Interviewer: The target is a Crp-like helix-turn-helix domain-containing protein from Propionigenium maris: MIINMSKNILRLFKAYAAKVSYSNEQYFINYLISSGGSIHYNSTEELALLIHIDIRTLQRIIKKLQDENLIKKSGKTLTVVDINGAKERIMNY

The starting nanobody is: QVQLQESGGGLVQAGGSLRLSCAASGYTFGLNPMGWYRQAPGKEREFVAAINIFGITKYADSVKGRFTISRDNAKNTVYLQMNSLKPEDTAVYYCAASRRFGGPMDYWGQGTQVTVSS

Predicted complex (target, then binder):
């Protein structure tokens, strides 16, 4: 039996599948790349709420990714500086 | 059970173009990463391209700028557009899919031959 689903239900299944399959770090990297490789935000708190990651966890991820030279923080802008390395972290096929 | 069926292979002159298709059955579109690998005679199978659930693409360095992977969820099909083909692109091309959003591919097609003559 085939269940015909709305676009909203399909989006929810996609989000759930991503949550159970990705770490918070991998989800954040996907968010950055999907946003064109650079994002601007008003505050870390606002960003944490937007992507549903605890603020202390997000701060730790941002620092880790900077230490690994995958992203660069300049003011309130985060930029992926090693796109190949970032893709390897989330698409290791 | 997932089945992957490749098509669109053939013989083409260097500099030419070819479009591979991979139809998936038993596959819930948009949930699984899919990709293309290739294997030339006497060589190891190598990664060519992949596309994930978010539409993010990854390419082997040897094909960047020449090959484009895309997906049509309405047709449950992924494509590999191959431009500026070279004799070293000659190989059997395999469609692959993963049940996970990272890690190895779990499902494989039977392969389609691409031959690029000089």
């Amino acid at each position: 039996m085939i269940i015909n689903m709305s676009k909203n239900i399909l989006r929810l299944f996609k989000a759930y599948a991503a949550k159970v399959s990705y770490s918070n770090e991998q989800y954040f990297i996907n968010y950055l790349i999907s946003s064109g490789g650079s994002i601007h935000y008003n505050s870390t708190e606002e960003l944490a709420l937007l992507i549903h990651i605890d603020i202390r966890t997000l701060q730790r991820i941002i620092k880790k990714l900077q230490d690994e030279n995958l992203i660069k923080k300049s003011g309130k802008t985060l930029t992926v500086v090693d796109i190949n390395g970032a893709k390897e972290r989330i698409m290791n096929y | 059970q997932v089945q992957l069926q490749e098509s669109g292979g053939g013989l083409v002159q260097a500099g030419g173009s070819l479009r591979l298709s991979c139809a998936a059955s038993g596959y819930t579109f948009g949930l699984n990463p899919m990709g293309w690998y290739r294997q030339a005679p006497g060589k190891e199978r190598e990664f060519v391209a992949a596309i994930n659930i978010f539409g993010i693409t990854k390419y082997a360095d040897s094909v960047k700028g020449r090959f484009t992977i895309s997906r049509d969820n309405a047709k449950n099909t992924v494509y590999l557009q191959m431009n500026s083909l070279k004799p070293e692109d000659t190989a059997v091309y395999y469609c692959a899919a993963s049940r996970r959003f990272g890690g190895p591919m779990d499902y494989w097609g039977q392969g389609t031959q691409v031959t690029v003559s000089s």

Designer: Every structure and binding outcome here is predicted, and none is measured.

Interviewer: Numbering sequentially along each chain, the first candidate is L31V+G102A. The binder's Leu31, in CDR1, grazes target Phe13 and Lys14, while Gly102, in CDR3, grazes target Ile90, Asn92 and Tyr93. Is the pair harmful or helpful to the complex?

Designer: Helpful, by prediction, so it becomes the incumbent, the design that further edits build on. Val31 rests against target Lys14, and Ala102 against target Tyr22. Two small nonpolar side chains seem to turn glancing contacts into snug ones, though either could be responsible.

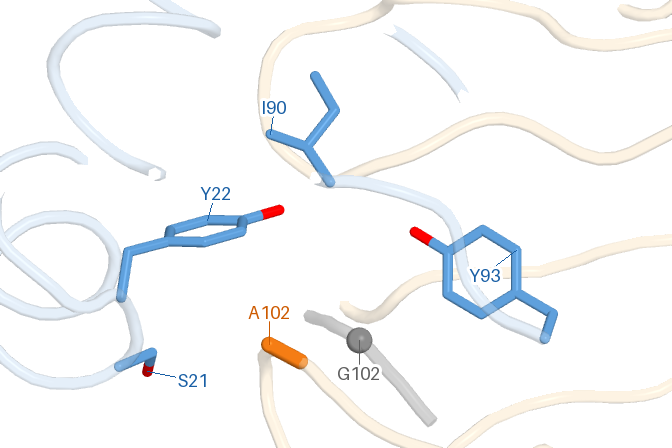
G102A, with the old side chain gray, the new one orange, and target Ser21, Tyr22, Ile90 and Tyr93 blue. Only one of the repeated predictions is pictured each time, with dashes for its possible hydrogen bonds; the text goes by what most predictions agree on, which may be fewer bonds.

Interviewer: In CDR2, Ile53 brushes target Lys14, Ala17, Ala18 and Tyr22, and in CDR3, Gly103 just reaches target Tyr93. True or false: I53Y+G103R would cost some binding.

Designer: True, predicted binding is lost, and the incumbent stays. Both edits add bulk, but the candidate has no reliable placement on the target, so contacts cannot explain the loss.

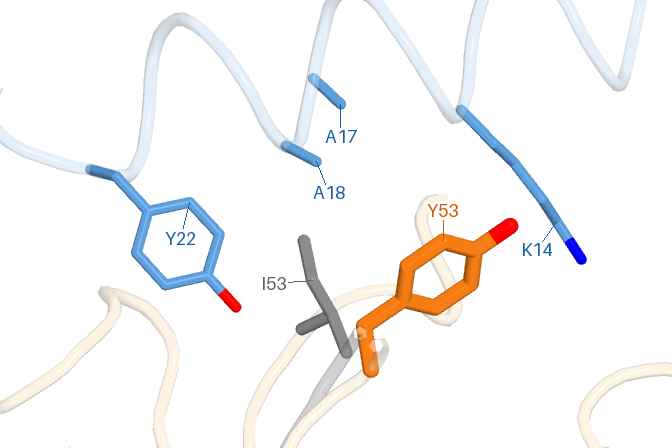
I53Y beside target Lys14, Ala17, Ala18 and Tyr22.

Interviewer: Pro33, in CDR1, lies against target Tyr93, and Phe54, in CDR2, sits among target Ala18, Tyr22, Tyr27 and Asn30. True or false: P33M+F54L would boost affinity.

Designer: False; predicted affinity falls sharply, and no convincing complex emerges. Leucine may be a poor substitute for a flat ring between tyrosines, and losing proline may also loosen CDR1.

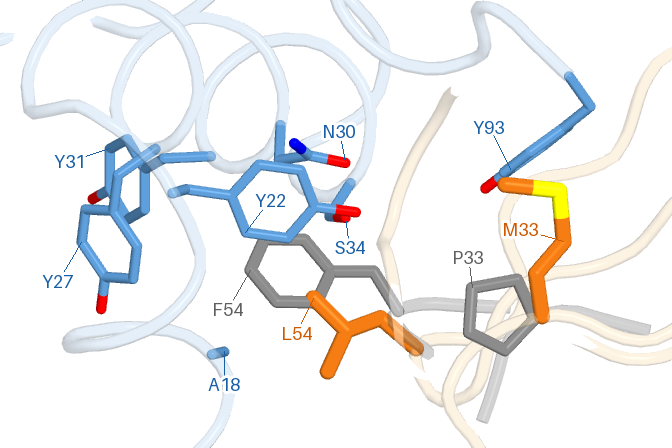
P33M+F54L overlaid on the incumbent's pose, near target Tyr22, Tyr27, Asn30 and Tyr93.

Interviewer: Suppose F54L+I56T were introduced, changing that same ring along with CDR2's Ile56, which contacts target Asn30, Ile33 and Met91. What would happen to binding?

Designer: It is expected to weaken greatly, with the binder's position left uncertain. Threonine brings a hydroxyl to a largely greasy patch, so both edits plausibly erode CDR2's hydrophobic contact.

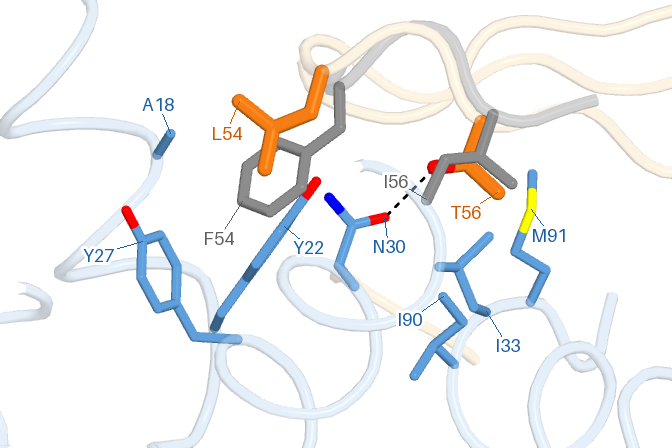
F54L+I56T with target Tyr22, Tyr27, Asn30, Ile33 and Met91.

Interviewer: Asn52, in CDR2, hydrogen-bonds to target Asn30, and Phe101, in CDR3, leans on target Phe13, Ala17 and Ser21. How is the thermodynamic favourability of binding affected by N52V+F101L?

Designer: It goes far down in the prediction, and the new contacts are unresolved. Valine's side chain cannot hydrogen-bond, which is a likely cost, although the leucine may contribute too.

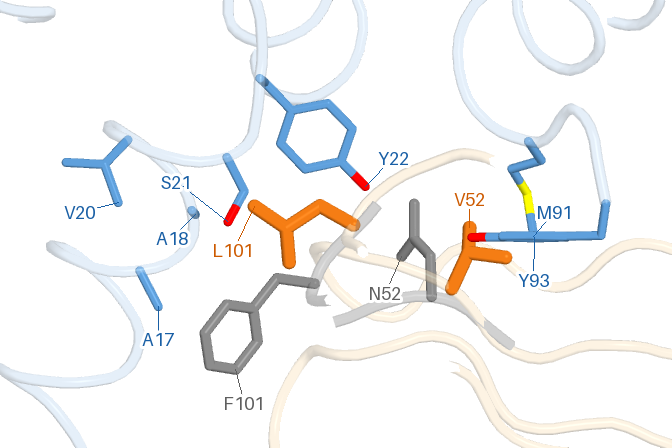
N52V+F101L overlaid on the incumbent's pose, near target Ala17, Ser21, Tyr22 and Met91.

Interviewer: F29T+F54L alters CDR1's Phe29, which touches target Phe13, and again the ring beside target Tyr22 and Tyr27. Is that harmful or helpful?

Designer: Very harmful, as modelled, with no dependable binding arrangement. All three candidates containing F54L fare badly, which suggests that ring matters, but each carries a second edit.

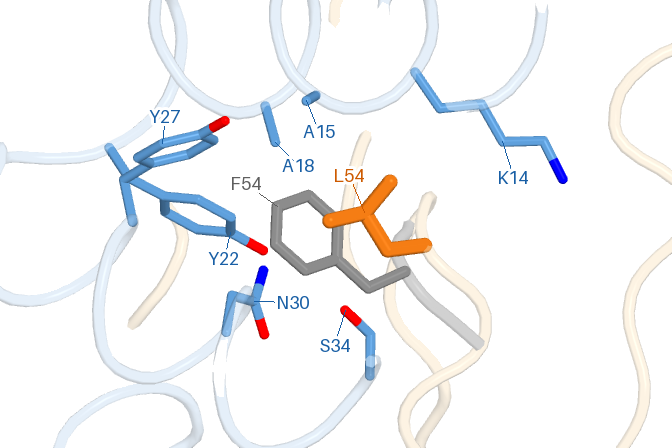
F54L among target Ala18, Tyr22, Tyr27 and Asn30.

Interviewer: Within CDR2, Asn52 bonds to target Asn30, and Thr57 makes a backbone hydrogen bond to target Lys87. True or false: N52S+T57L would cost some binding.

Designer: True, computed binding drops, and the geometry is too uncertain to read. Serine may be too short to replace asparagine's bond. Leucine could in principle keep a backbone bond, so its role is unclear.

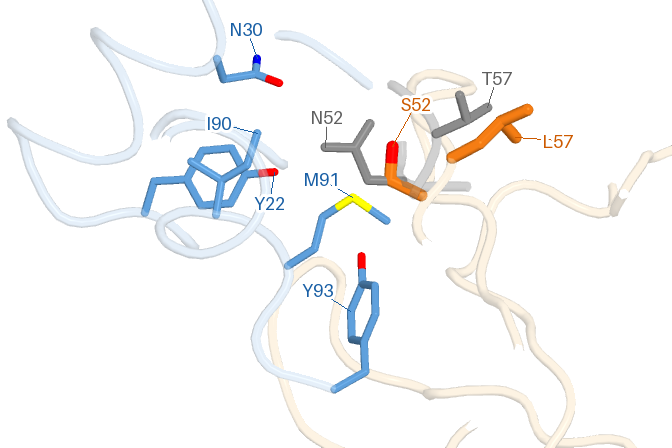
N52S+T57L with target Tyr22, Asn30, Ile90 and Met91.

Interviewer: Suppose N52R+I53Y were introduced, replacing the partner of target Asn30 and its neighbour, which skims the helix bearing target Lys14 and Ala18. What would happen?

Designer: Predicted binding weakens severely, without a trustworthy pose. A long, charged arginine may not fit where a compact amide does, though the tyrosine's share cannot be separated.

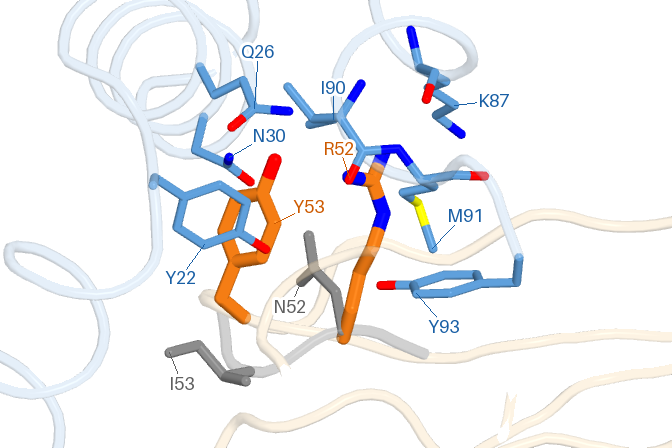
N52R+I53Y overlaid on the incumbent's pose, near target Tyr22, Gln26, Asn30 and Met91.

Interviewer: Back in CDR3, Phe101 contacts target Phe13, Ala17 and Ser21, and Gly103 hardly meets target Tyr93. How does F101P+G103R affect the favourability of binding?

Designer: It goes up in the prediction, making this the incumbent. Pro101 nestles against target Tyr22 and forms a backbone hydrogen bond to target Tyr93, while Arg103 pairs backbone to backbone with target Asn92. Binder Ala102 leaves target Tyr22, but binder Asn32 now hydrogen-bonds to it. Binder Phe29 also meets target Tyr16, and framework Phe47 meets target Tyr93. The pair probably shapes CDR3 so its main chain can hold the target's tail.

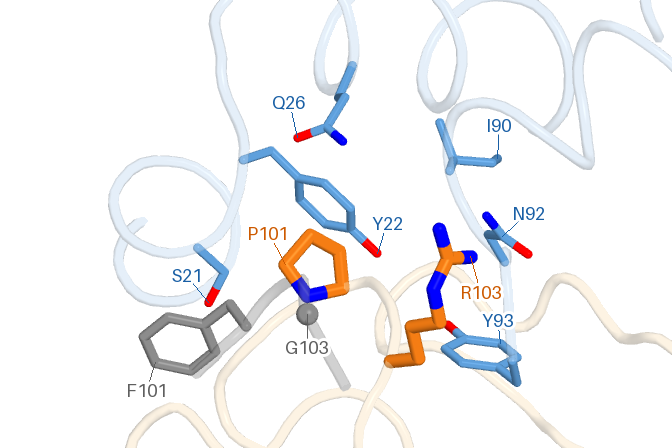
F101P+G103R with the two binders superimposed, near target Ser21, Tyr22, Asn92 and Tyr93.

Interviewer: Binder Pro33 still lies on target Tyr93, while CDR3's Arg100 has no consistent partner. Is P33I+R100V harmful or helpful?

Designer: Harmful, by prediction, so the incumbent stands. Binder Ile33 contacts target Met91 and Tyr93, and Val100 grazes target Ser21 and Tyr93. Binder Arg99 and Arg103 gain hydrogen bonds to target Ser21 and Tyr93 respectively, while binder Ile53 loses its backbone bond to target Lys14. With so much gained, the contacts don't readily explain the decline.

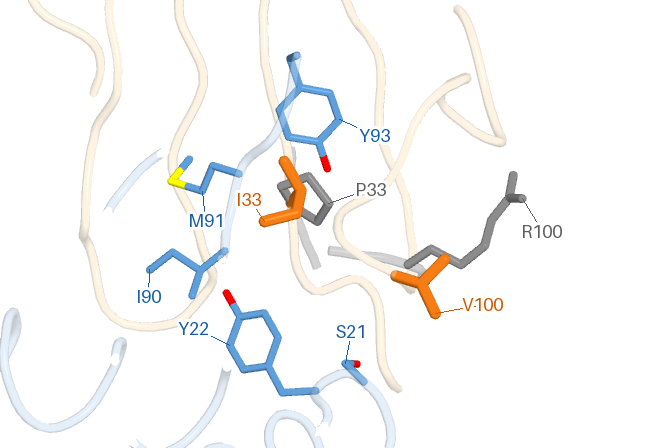
P33I+R100V with target Ser21, Tyr22, Met91 and Tyr93.

Interviewer: P33I+I53Y changes that same proline along with Ile53, which rests on target Lys14 and makes that backbone bond. True or false: this would cost some binding.

Designer: False; it gains predicted binding and becomes the incumbent. Binder Ile33 and Asn52 press on target Met91, and Tyr53 spreads over target Lys14, Ala15 and Ala18. Binder Asn32 adds a bond to target Ser21, and Phe54 trades target Tyr27 for Lys19. Binder Phe29 and Ala50 release target Tyr16 and Tyr93 respectively.

Small alanines plausibly leave room for a broad ring on the helix, and isoleucine suits a greasy methionine. Yet both edits also appear in losing candidates, so their value seems to depend on the surrounding sequence.

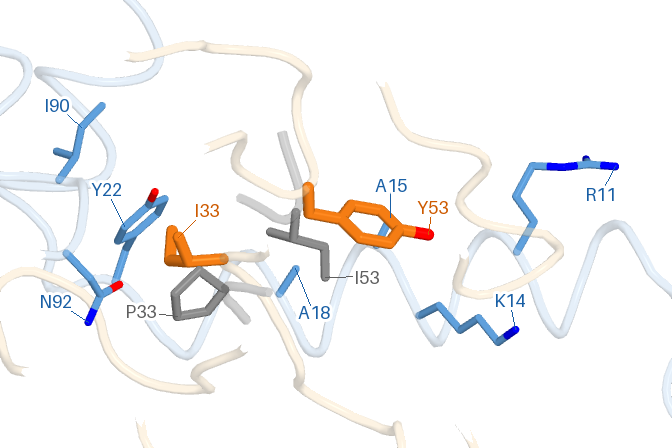
P33I+I53Y with target Lys14, Ala15, Ala18 and Ile90.

Interviewer: Binder Tyr53 now covers that helix, and Ala102 has a backbone hydrogen bond to target Tyr93. True or false: Y53I+A102G, restoring two starting residues, would boost affinity.

Designer: False; expected affinity drops steeply, and no clear docking remains. Isoleucine probably covers less of the helix, while glycine may make CDR3 too flexible.

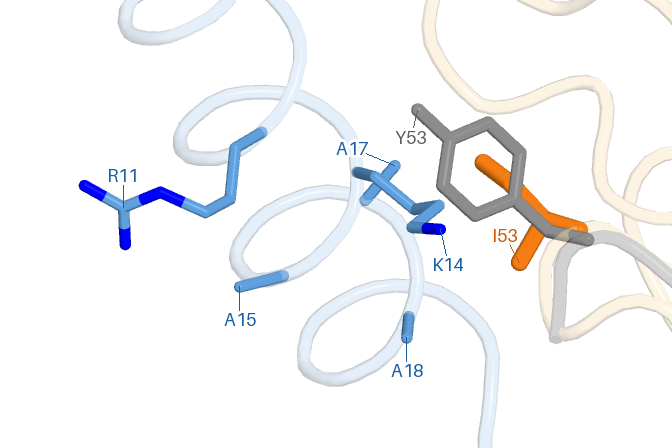
Y53I beside target Arg11, Lys14, Ala15 and Ala18.

Interviewer: Binder Asn52 now hydrogen-bonds to target Tyr22 and Asn30 and touches Met91, while Thr57 keeps its backbone bond to target Lys87. Suppose N52D+T57R were introduced. What would happen?

Designer: Modelled binding becomes much weaker. Asp52 and Arg57 retain those hydrogen bonds, and only the Met91 contact goes, which hardly explains so large a loss. Charge might: aspartate is costly to bury, and arginine could repel the target's lysine.

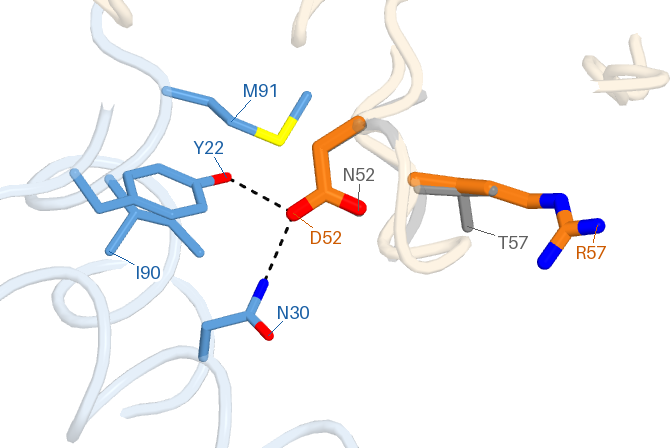
N52D+T57R with target Tyr22, Asn30, Ile90 and Met91.

Interviewer: Binder Phe29 sits against target Leu10 and Phe13, and CDR3's Ser98 makes no lasting contact. How is the favourability of binding affected by F29P+S98T?

Designer: It is computed to rise, and this becomes the incumbent. Pro29 keeps target Phe13, and Thr98 reaches target Tyr93. Binder Phe54 regains target Tyr27, while Pro101 picks up target Gln26 and a backbone bond to Tyr93. Proline may steady CDR1, and threonine's extra methyl may fill space beside the tail, but neither effect is isolated.

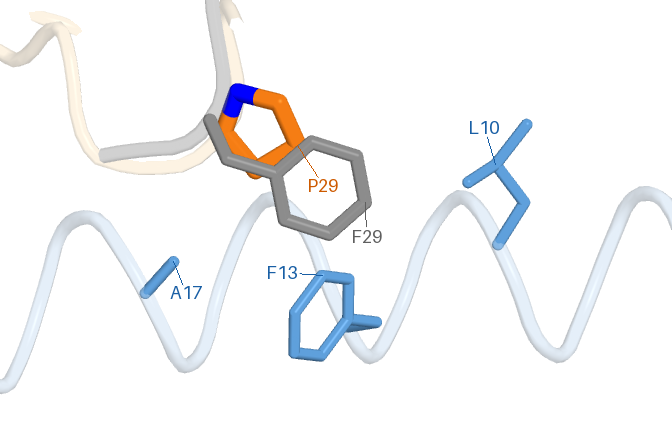
F29P beside target Leu10, Phe13 and Ala17.

Interviewer: Binder Tyr53 covers target Lys14, Ala15 and Ala18, and Phe54 contacts target Ala18, Lys19, Tyr22, Tyr27 and Asn30. Is Y53F+F54T harmful or helpful?

Designer: Strongly harmful in the prediction, and the binder shifts. Phe53 moves to target Ala17, and Thr54 hydrogen-bonds to target Asn30. Binder Pro29, Asn32 and Ile33 lose target Phe13, Ser21 and Tyr93 respectively, though binder Lys58 gains Tyr93. A polar bond apparently cannot replace the anchoring ring at 54, but the missing hydroxyl at 53 may also matter.

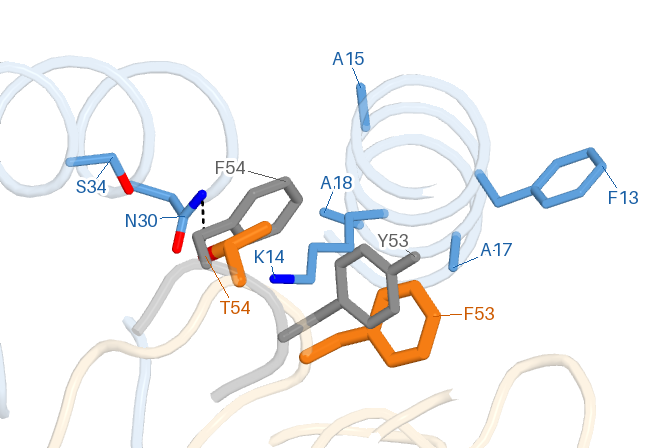
Y53F+F54T with target Lys14, Ala17, Ala18 and Asn30.

Interviewer: The incumbent's Ile33 rests on target Met91 and Tyr93, and its Ala102 has a backbone bond to that tyrosine. True or false: I33K+A102G would cost some binding.

Designer: True, much of the predicted binding is lost, with no credible pose. Lysine would put a charge against a hydrophobic surface, and glycine may again slacken CDR3.

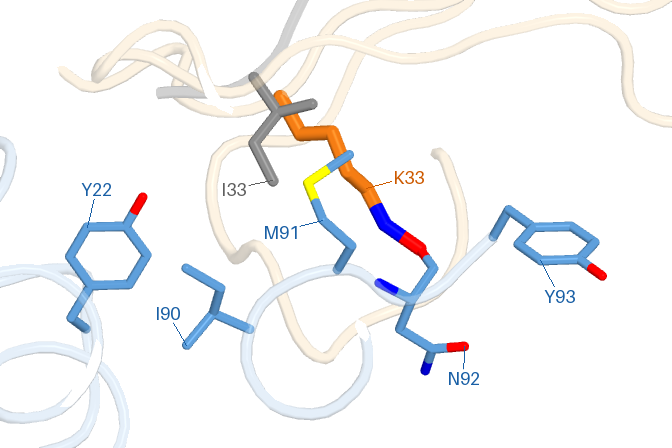
I33K near target Tyr22, Met91, Asn92 and Tyr93.

Interviewer: Which design comes out best overall?

Designer: The incumbent, carrying F29P+L31V+P33I+I53Y+S98T+F101P+G102A+G103R. It has a confidently modelled interface and is predicted to bind far better than the start.

Its sequence is: QVQLQESGGGLVQAGGSLRLSCAASGYTPGVNIMGWYRQAPGKEREFVAAINYFGITKYADSVKGRFTISRDNAKNTVYLQMNSLKPEDTAVYYCAATRRPARPMDYWGQGTQVTVSS

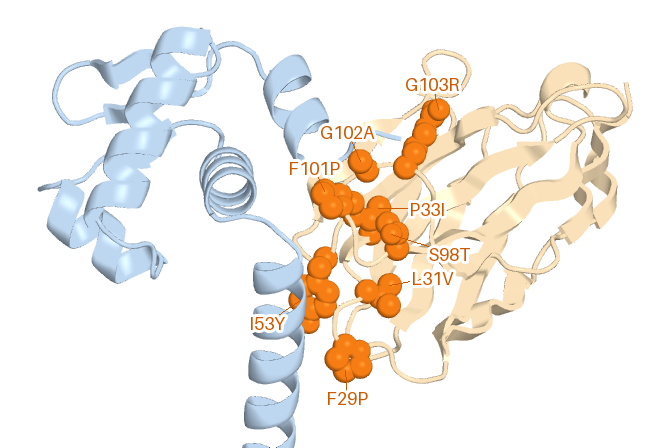
The whole final complex, with the target pale blue, the binder pale orange and side chains that differ from the start as orange spheres.

Interviewer: What does this target want from a binder?

Designer: The predictions favor an aromatic CDR2 against the target's helices: Tyr53 over target Lys14, Ala15 and Ala18, and Phe54 beside target Tyr22 and Tyr27. They favor neutral amides nearby, with Asn52 bonding to target Tyr22 and Asn30, and CDR1's Asn32 to target Ser21 and Tyr22. Hydrophobic Ile56 covers target Ile33 and Met91, and binder Lys58, never varied, forms a salt bridge with target Glu88.

At the target's tail, they favor surrounding Tyr93 with nonpolar surface from binder Ile33, Phe47, Thr98 and Met105, while CDR3 positions 100 to 103, including a proline and an alanine, make backbone hydrogen bonds to target Asn92 and Tyr93.

Since the edits come in pairs, advice on single positions is inference. Still, the predictions argue against removing the binder's ring at 54, replacing Asn52, putting a charge at 33 or returning to glycine at 102.